Side-chain changes in a nanobody against a Cytobacillus Asp23/Gls24 protein

The starting design is a 125-residue nanobody that sits against a helical face of the target, an Asp23/Gls24 family envelope stress response protein from Cytobacillus. All structures and effects on binding here are a prediction model's best guesses, and none has been measured.

Target sequence: MRLLDYSNPETKKVTKYIISSIVESNIKYVANSEDEQERITLLKKSSDDVSIFFFEDYIYITAKLSVYAYKGLITDLLIIQKQVMEEIRLFTGLICEGVNLQIEKCMLMAGEKKKDA

Starting nanobody: QVQLVESGGGSVQAGGSLRLSCAASGNVSSLFAMGWFRQGPGKEREGVASIFTKFGFTYYTDSVKGRFTISQDNAKNTIYLQMNSLKPEDTAMYFCAGSIYTRAFKLDPGAVNYWGRGTQVTVSS

Backbone model:
Amino acid sequence: MRLLDYSNPETKKVTKYIISSIVESNIKYVANSEDEQERITLLKKSSDDVSIFFFEDYIYITAKLSVYAYKGLITDLLIIQKQVMEEIRLFTGLICEGVNLQIEKCMLMAGEKKKDA
Amino acid sequence: QVQLVESGGGSVQAGGSLRLSCAASGNVSSLFAMGWFRQGPGKEREGVASIFTKFGFTYYTDSVKGRFTISQDNAKNTIYLQMNSLKPEDTAMYFCAGSIYTRAFKLDPGAVNYWGRGTQVTVSS
């Protein structure tokens, strides 16, 4: 399947699904250890939070996120960016030149007292 | 929760063929990837082949490229491993694997959520 044929609506759908799946999977893998705590999520928990821009043979991704503030948040976001870019190349063959993880909502972790954070 | 059941293992002479099957049951729609790992005597478990189940993309470790083919029948929630031109070094316990993470597609065992019990493949010279 050639994912660069954007005159084909099925190819466009498949590409969006694959890239959105890669983004969601890496968020879970990196930041959401165990099922019980979602420290980083897509804003609406939807592929609509993931936008893909194509320019020649390159792609750029924007993902809108809701996050909790925690120690290691920035480090985890950087790891997610790197892994998403790597997997996009593996699945699509396209060079992903940027993954913009856009924080739309930031919350404090549940159960933390608000004094030093 | 996903259960994986392998079948099709056995003994064969070098140069022969075998076909493994792995039937998945339970919350199968949660899986992004399924695949095969193997563990030979005294060796670590290594990835063999994987499939991105929604769209059928495949990935293979170098030592099996051109000889092994992973495939699926989505109606039966089953993946297959066709193993041709078998060599004695292919002798191993073969495990079906399932994952909710796209990262498992590149055969990372740390990203596997569900393992089958394994099926033995023995290739005699």
């Amino acid at each position: 399947m050639r994912l660069l044929d954007y005159s084909n609506p099925e190819t466009k759908k498949v590409t969006k699904y694959i890239i959105s799946s890669i983004v969601e999977s890496n968020i879970k893998y990196v930041a959401n250890s165990e099922d019980e705590q979602e420290r980083i999520t897509l804003l609406k928990k939807s592929s609509d939070d993931v936008s893909i821009f194509f320019f020649e043979d390159y792609i750029y991704i924007t993902a809108k996120l809701s996050v909790y503030a925690y120690k290691g948040l920035i480090t985890d976001l950087l790891i997610i960016q790197k892994q998403v870019m790597e997997e996009i190349r593996l699945f699509t063959g396209l060079i992903c030149e940027g993954v913009n993880l856009q924080i739309e909502k930031c919350m404090l972790m549940a159960g933390e007292k608000k004094k030093d954070a | 929760q996903v259960q994986l059941v392998e079948s099709g293992g056995g003994s064969v002479q070098a140069g022969g063929s075998l076909r493994l099957s792995c039937a998945a049951s339970g919350n199968v729609s949660s899986l992004f990837a399924m695949g095969w790992f193997r563990q030979g005597p005294g060796k670590e478990r290594e990835g063999v082949a994987s499939i991105f189940t929604k769209f059928g993309f495949t990935y293979y470790t170098d030592s099996v490229k051109g000889r092994f083919t992973i495939s699926q029948d989505n109606a039966k929630n089953t993946i297959y491993l066709q193993m041709n031109s078998l060599k004695p070094e292919d002798t191993a316990m073969y495990f079906c694997a399932g994952s909710i993470y796209t990262r498992a597609f590149k055969l990372d065992p740390g990203a596997v959520n569900y393992w089958g019990r394994g099926t033995q493949v023995t290739v005699s010279s």

Numbering runs sequentially along each chain and follows no antibody scheme. The binder's CDR2 lays Phe52, Phe55, Phe57 and Tyr59 over a largely hydrophobic target patch that includes Val14, Tyr17, Ile18, Leu90 and Phe91. From CDR3, Thr102 nestles between the target's helices, Tyr101 and Arg103 rest against target Tyr29, and Phe105 and Lys106 meet target Leu90. CDR1 contributes Phe32. This design is the first parent, meaning the best design so far, from which each mutant is made and against which it is judged.

The first mutant is Phe52His/Phe105His. In the parent, both rings lie against target Phe91, and Phe105 also reaches target Leu90. The pair is predicted to destabilize the complex severely. No reliable binding pose emerges, so there are no new contacts to read. Histidine is smaller and more polar than phenylalanine, and two of them probably cover this greasy patch poorly. The parent stays.

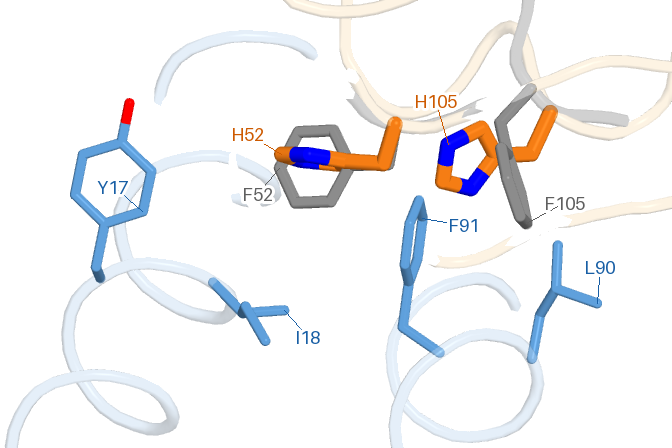
Phe52His/Phe105His laid onto the parent's pose near target Leu90 and Phe91, with old side chains in gray, new ones in orange and target residues in blue. Dashes in these pictures mark polar contacts in a single prediction; a bond that most other predictions lack is treated as absent in the text.

Phe105Met/Asp108Tyr alters two CDR3 residues: the ring on target Leu90 and Phe91, and an aspartate that only grazes target Tyr29. This mutant is predicted to bind far worse. It cannot be placed on the target with confidence. Flexible methionine may be a poor substitute for a flat ring, or the loop may need its aspartate to hold its shape; the two effects cannot be separated.

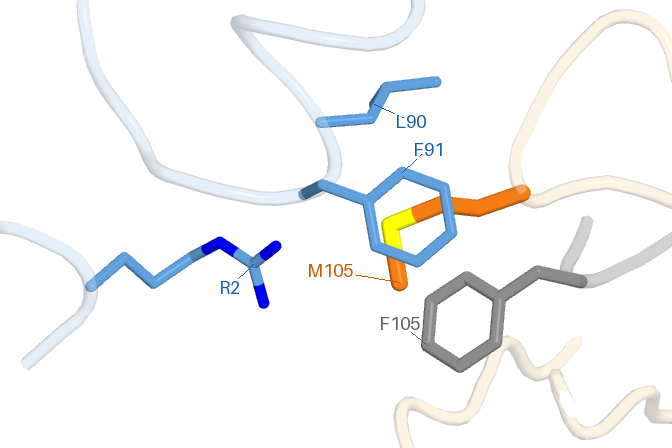
Phe105Met beside target Arg2, Leu90 and Phe91.

In Phe55Gly/Arg103Leu, the original phenylalanine covers target Val14, Tyr17 and Ile18, while the arginine lies along target Tyr29 and Gln83. The calculation strongly disfavors the mutant and settles on no convincing arrangement. Glycine removes a whole hydrophobic side chain, and leucine removes a positive charge near the target's Glu86 and Glu87. Either loss could be enough.

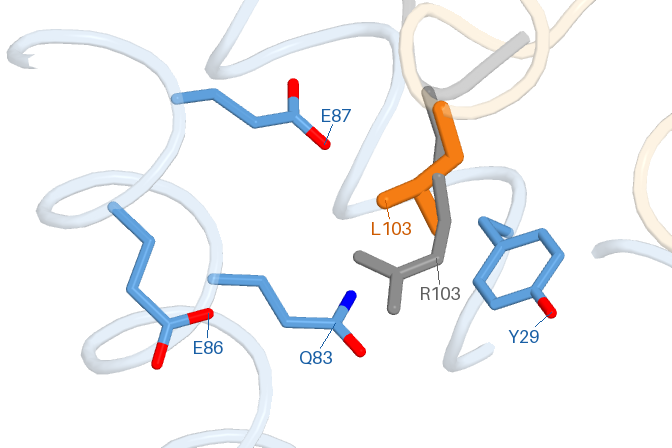
Arg103Leu with target Tyr29, Gln83, Glu86 and Glu87.

Next comes Phe57Trp/Thr102Ile. Binder Phe57 touches target Met1, Ile18 and Phe91. Binder Thr102 fits among target Ser21, Ile22, Ser25 and Phe91, hydrogen bonding to Ser25 and Glu87, with a backbone bond to Ser25 as well. The changes are expected to reduce affinity sharply, and the pose becomes uncertain. Isoleucine keeps threonine's branched shape but lacks its hydroxyl, which is a plausible cause, though the bulkier tryptophan may also contribute.

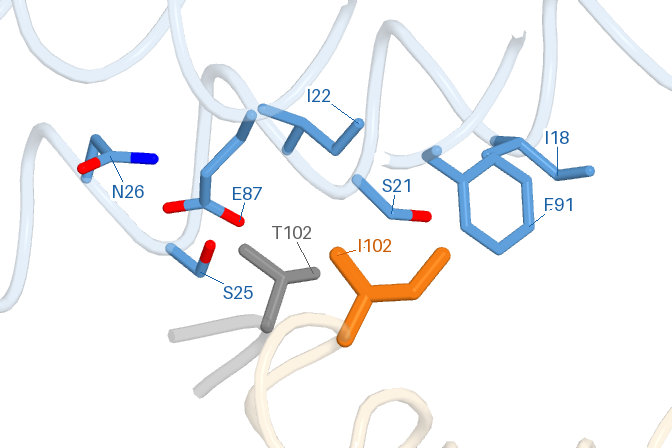
Thr102Ile among target Ser21, Ile22, Ser25, Glu87 and Phe91.

Phe55His changes only the CDR2 ring that rests on target Val14, Tyr17 and Ile18. The result is expected to be a much weaker binder. No dependable complex is found. Since this change stands alone, it suggests that a ring as such is not enough here and that the patch needs a larger or less polar surface than histidine offers.

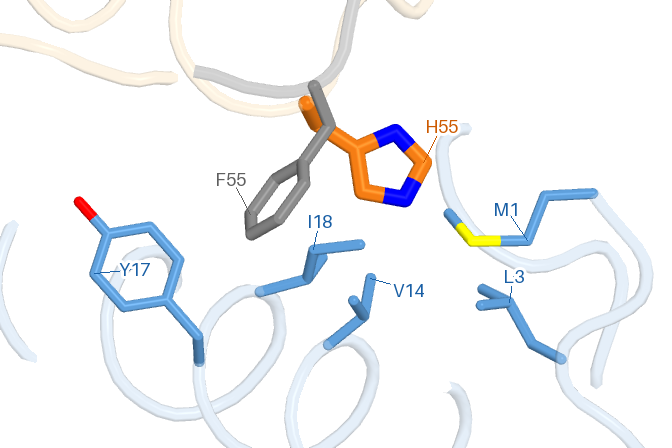
Phe55His superimposed on the parent's pose, near target Val14, Tyr17 and Ile18.

Lys54Arg exchanges one positive side chain for another at a CDR2 position with no persistent target contact. It is predicted to destabilize the complex greatly, leaving the nanobody without a well-defined position. The parent's contacts do not explain why so conservative a change costs so much.

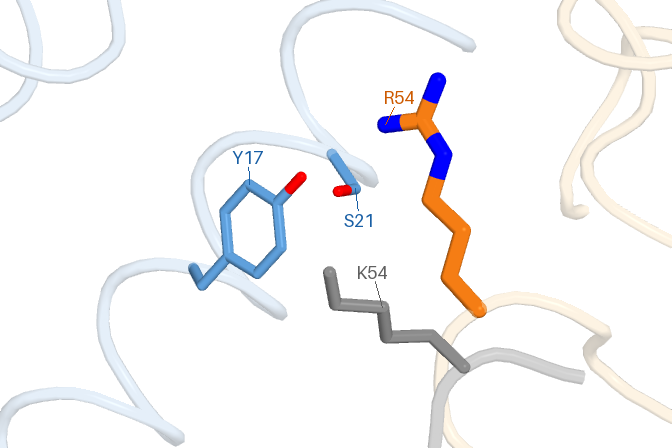
Lys54Arg with target Tyr17 and Ser21.

Phe55Glu puts an acid in place of the ring on target Val14, Tyr17 and Ile18. The mutant is predicted to bind far worse, and its placement is unresolved. Burying a carboxylate against nonpolar side chains would mean stripping away its water with little in return. Glycine, histidine and glutamate at this position all fit the idea that it needs hydrophobic bulk.

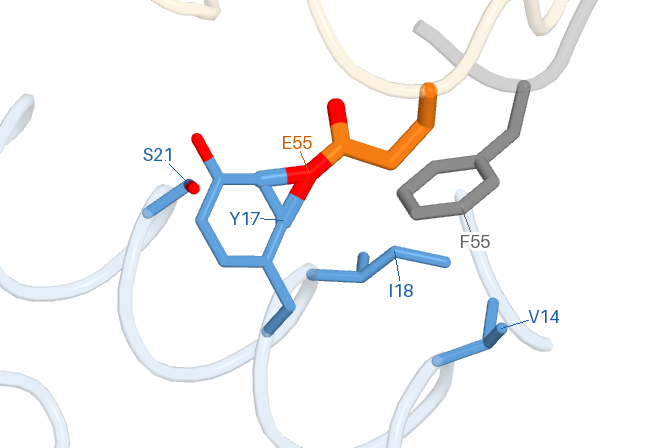
Phe55Glu facing target Val14, Tyr17, Ile18 and Ser21.

Phe57Ala trims to a methyl group the side chain that reaches target Met1, Ile18 and Phe91. This is expected to reduce affinity, though less drastically than the preceding changes. Ala57 makes no lasting contact with the target. It is probably too short to reach the hydrophobic surface that the ring covers.

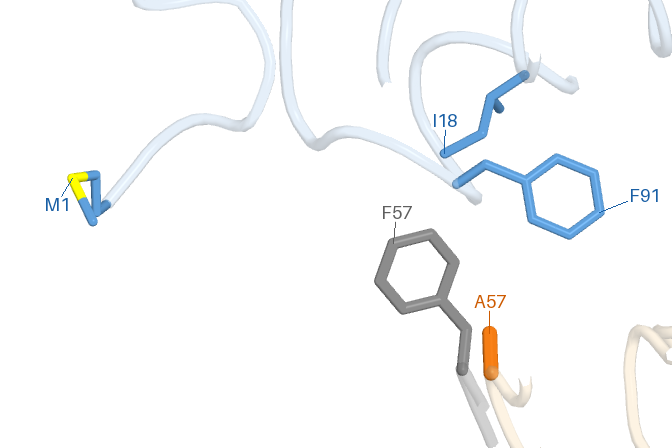
Phe57Ala with target Met1, Ile18 and Phe91.

Ile100His/Ala111Arg changes both flanks of CDR3, where the isoleucine just brushes target Ser25 and the alanine sits against target Tyr29. The pair is heavily disfavored by the calculation. With no trustworthy pose, the cause stays open. Arginine may be too large for the alanine's space, or histidine may disturb the loop's own packing.

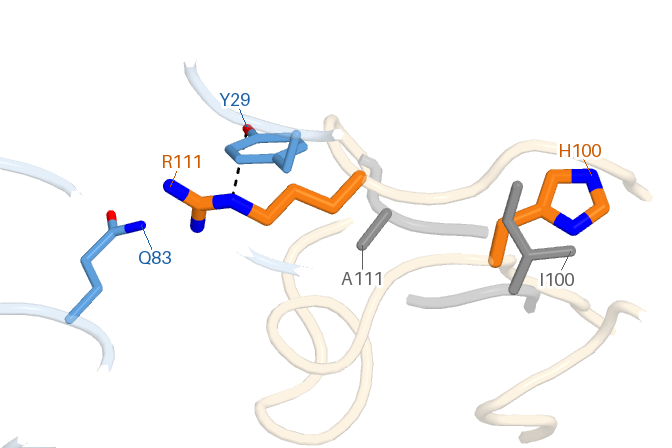
Ile100His/Ala111Arg with target Tyr29 and Gln83.

Phe57Tyr/Thr102Trp adds a hydroxyl to the ring on target Met1, Ile18 and Phe91, and replaces the threonine that hydrogen bonds to target Ser25 and Glu87. A far weaker binder is expected, and no clear binding mode appears. Tryptophan probably cannot fit the threonine's niche or reproduce its bonds. Both replacements of Thr102 come with a change at binder position 57, however, so its role remains an inference.

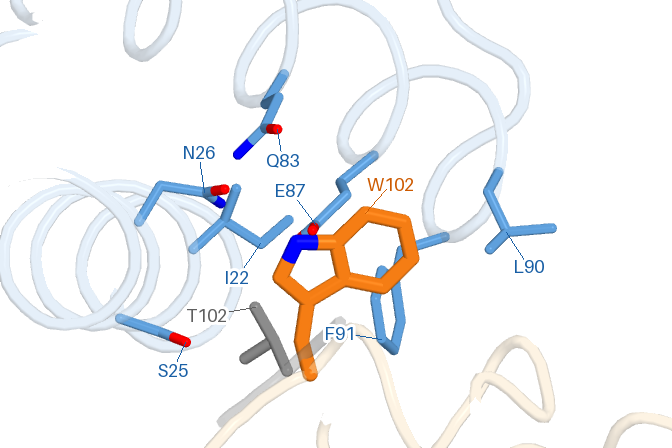
Thr102Trp laid onto the parent's pose, among target Ile22, Ser25, Asn26, Glu87 and Phe91.

Phe32Leu/Tyr59His replaces two aromatic residues, one in CDR1 against target Ser21 and one in CDR2 against target Leu90. This mutant is predicted to bind better and becomes the parent. His59 keeps the contact with target Leu90, while Leu32 only skims target Ser25. The contacts do not account for the gain, and neither change can take the credit alone. The large CDR1 ring does appear to be dispensable.

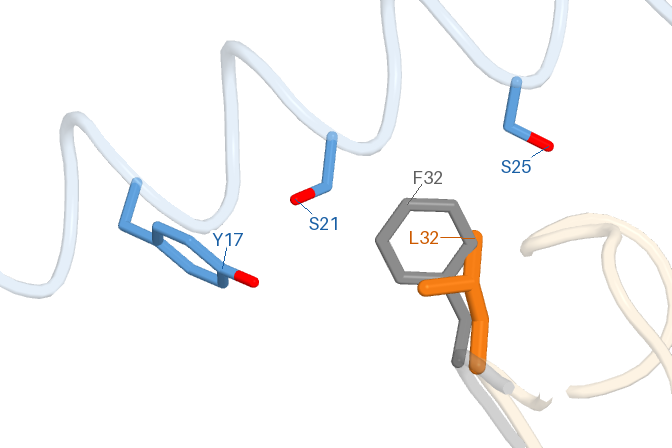
Phe32Leu near target Tyr17, Ser21 and Ser25.

On the parent carrying Leu32 and His59, Phe52His alters the ring that leans on target Phe91, this time leaving binder Phe105 in place. The change is predicted to destabilize the complex badly and is dropped. No credible pose remains. Adding polarity here seems damaging by itself, probably because target Phe91 is best matched by a nonpolar partner. That also fits the earlier double histidine mutant.

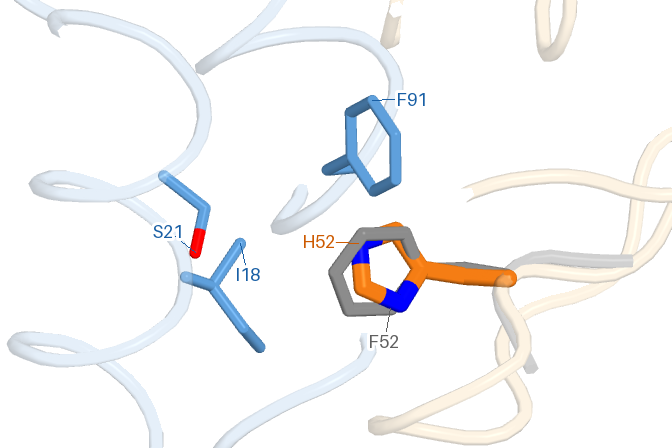
Phe52His overlaid on the parent's pose, with target Ile18, Ser21 and Phe91.

Tyr101Gly/Lys106Arg involves a tyrosine that lies on target Lys28 and Tyr29, and a lysine that forms a salt bridge with target Glu86 while touching Leu90. The calculation disfavors it by a wide margin and cannot place it reliably. Glycine gives up the ring's packing and may loosen the loop right beside binder Thr102. Arginine keeps the charge, but its bulkier tip could share the blame.

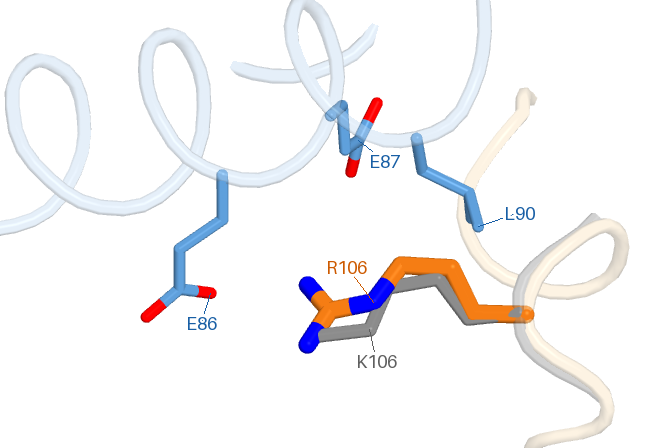
Lys106Arg laid onto the parent's pose, beside target Glu86, Glu87 and Leu90.

Lys106Val substitutes a short, branched side chain for the same lysine, which pairs with target Glu86 and lies on Leu90. It is expected to enhance affinity and is carried forward. Val106 packs against target Glu87 and Leu90. The lysine's salt bridge is gone, and binder Phe105 loses its contact with target Leu90. An exposed salt bridge on a flexible side chain is often worth little, so compact nonpolar packing may more than repay these losses.

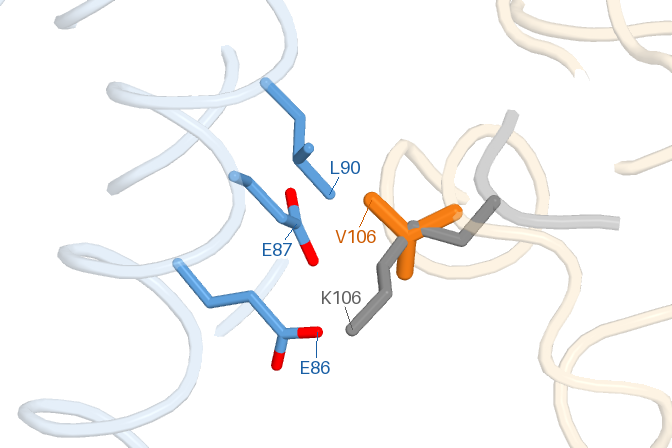
Lys106Val with target Glu86, Glu87 and Leu90.

Arg103His follows. In the current parent, the arginine lies along target Tyr29 and Gln83 and also forms salt bridges with target Glu86 and Glu87. The mutant is predicted to bind much worse and is set aside. His103 still touches target Tyr29 and Gln83, and it hydrogen bonds to Glu87, including through the backbone. Binder Phe57 even regains contact with target Phe91. The salt bridges are missing, though, which suggests that a short, mostly neutral ring cannot replace arginine's reach and charge.

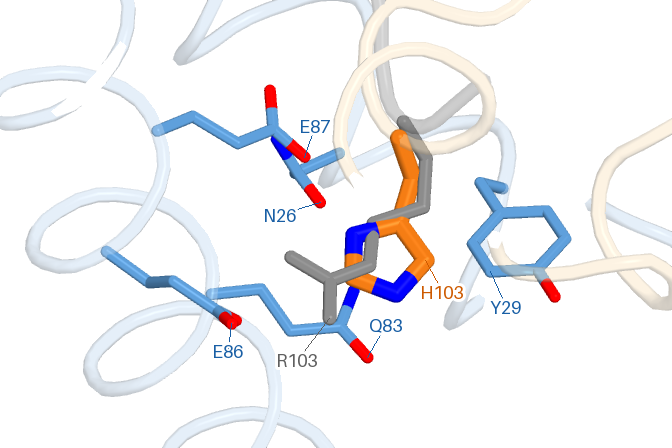
Arg103His among target Asn26, Tyr29, Gln83, Glu86 and Glu87.

Phe57Leu/Ala104Gly changes a ring that now rests on target Leu3 and Ile18, along with a CDR3 alanine that has no regular target contact. The pair is predicted to stabilize the complex, and both changes are kept. Leu57 settles against target Phe91, while Gly104 still has no consistent partner. Leucine may retain the hydrophobic reach that alanine lacks at position 57, and glycine may ease the turn in CDR3. Neither is tested alone.

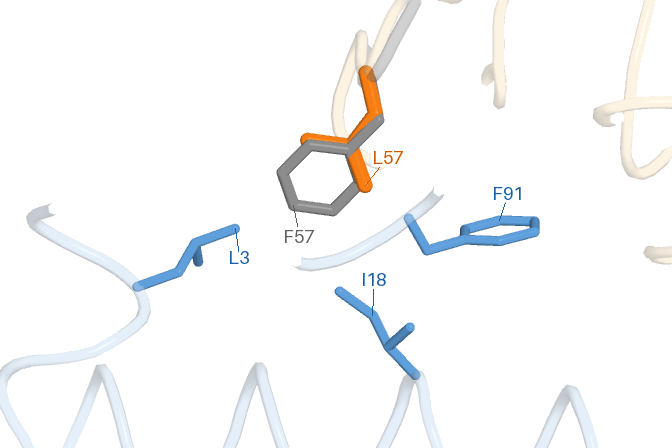
Phe57Leu with target Leu3, Ile18 and Phe91.

Arg103Ser places a small polar residue where the arginine spans target Tyr29 and Gln83 and pairs with Glu86 and Glu87. Affinity is expected to fall steeply, so the parent stands. The mutant has no well-supported pose. Serine, like leucine and histidine before it, lacks a long, positively charged side chain, and that shared loss is the likeliest explanation.

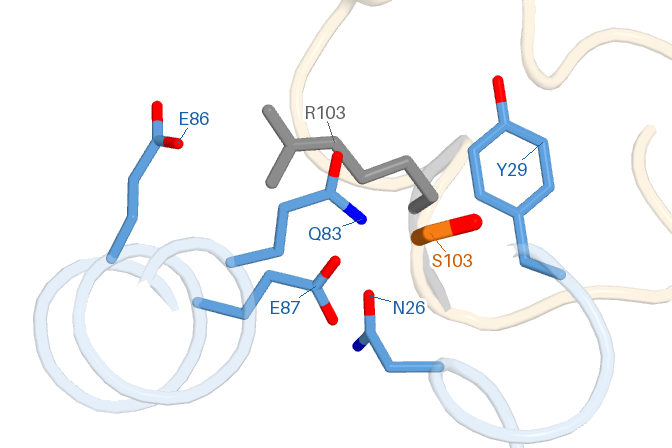
Arg103Ser superimposed on the parent's pose, near target Tyr29, Gln83, Glu86 and Glu87.

The best design overall is Phe32Leu/Phe57Leu/Tyr59His/Ala104Gly/Lys106Val. It is predicted to bind far better than the starting nanobody, and its interface is modelled with confidence. In that complex, binder Lys54 also rests on target Tyr17, and binder Gly110 makes a backbone hydrogen bond to target Tyr29.

Final nanobody: QVQLVESGGGSVQAGGSLRLSCAASGNVSSLLAMGWFRQGPGKEREGVASIFTKFGLTHYTDSVKGRFTISQDNAKNTIYLQMNSLKPEDTAMYFCAGSIYTRGFVLDPGAVNYWGRGTQVTVSS

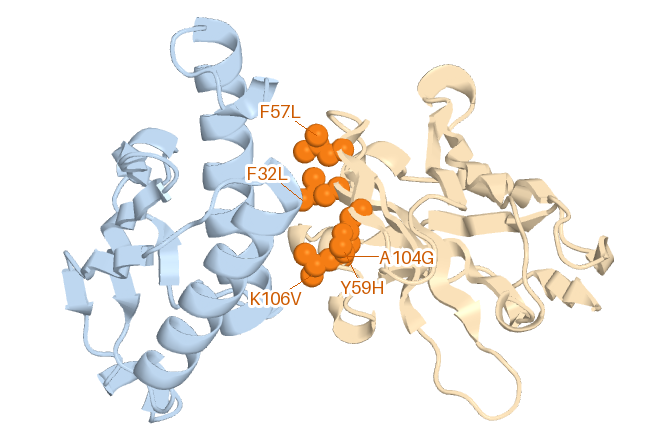
The whole final complex, with the target in pale blue, the binder in pale orange and the side chains that differ from the start as orange spheres.

Against this target, the predictions favor hydrophobic cover on the helical face, with well-placed polar groups beside it. Binder Phe55 should stay on target Val14, Tyr17 and Ile18, and binder Phe52 on target Phe91. Binder position 103 is best left as arginine, long enough to lie along target Tyr29 and pair with Glu86 and Glu87. Single changes support each of these choices. Contacts and paired changes also argue, less firmly, for keeping the small, hydrogen-bonding Thr102, the rings of Tyr101 and Phe105, and the compact Ala111 in the binder.

Around that core, the calculation favors some smaller side chains in the binder: valine over lysine at 106 and, as parts of pairs, leucine at 32 and 57, histidine at 59 and glycine at 104. It disfavors histidine at 52, histidine or glutamate at 55, trimming 57 to alanine, removing the charge at 103 and, for no evident reason, arginine at 54.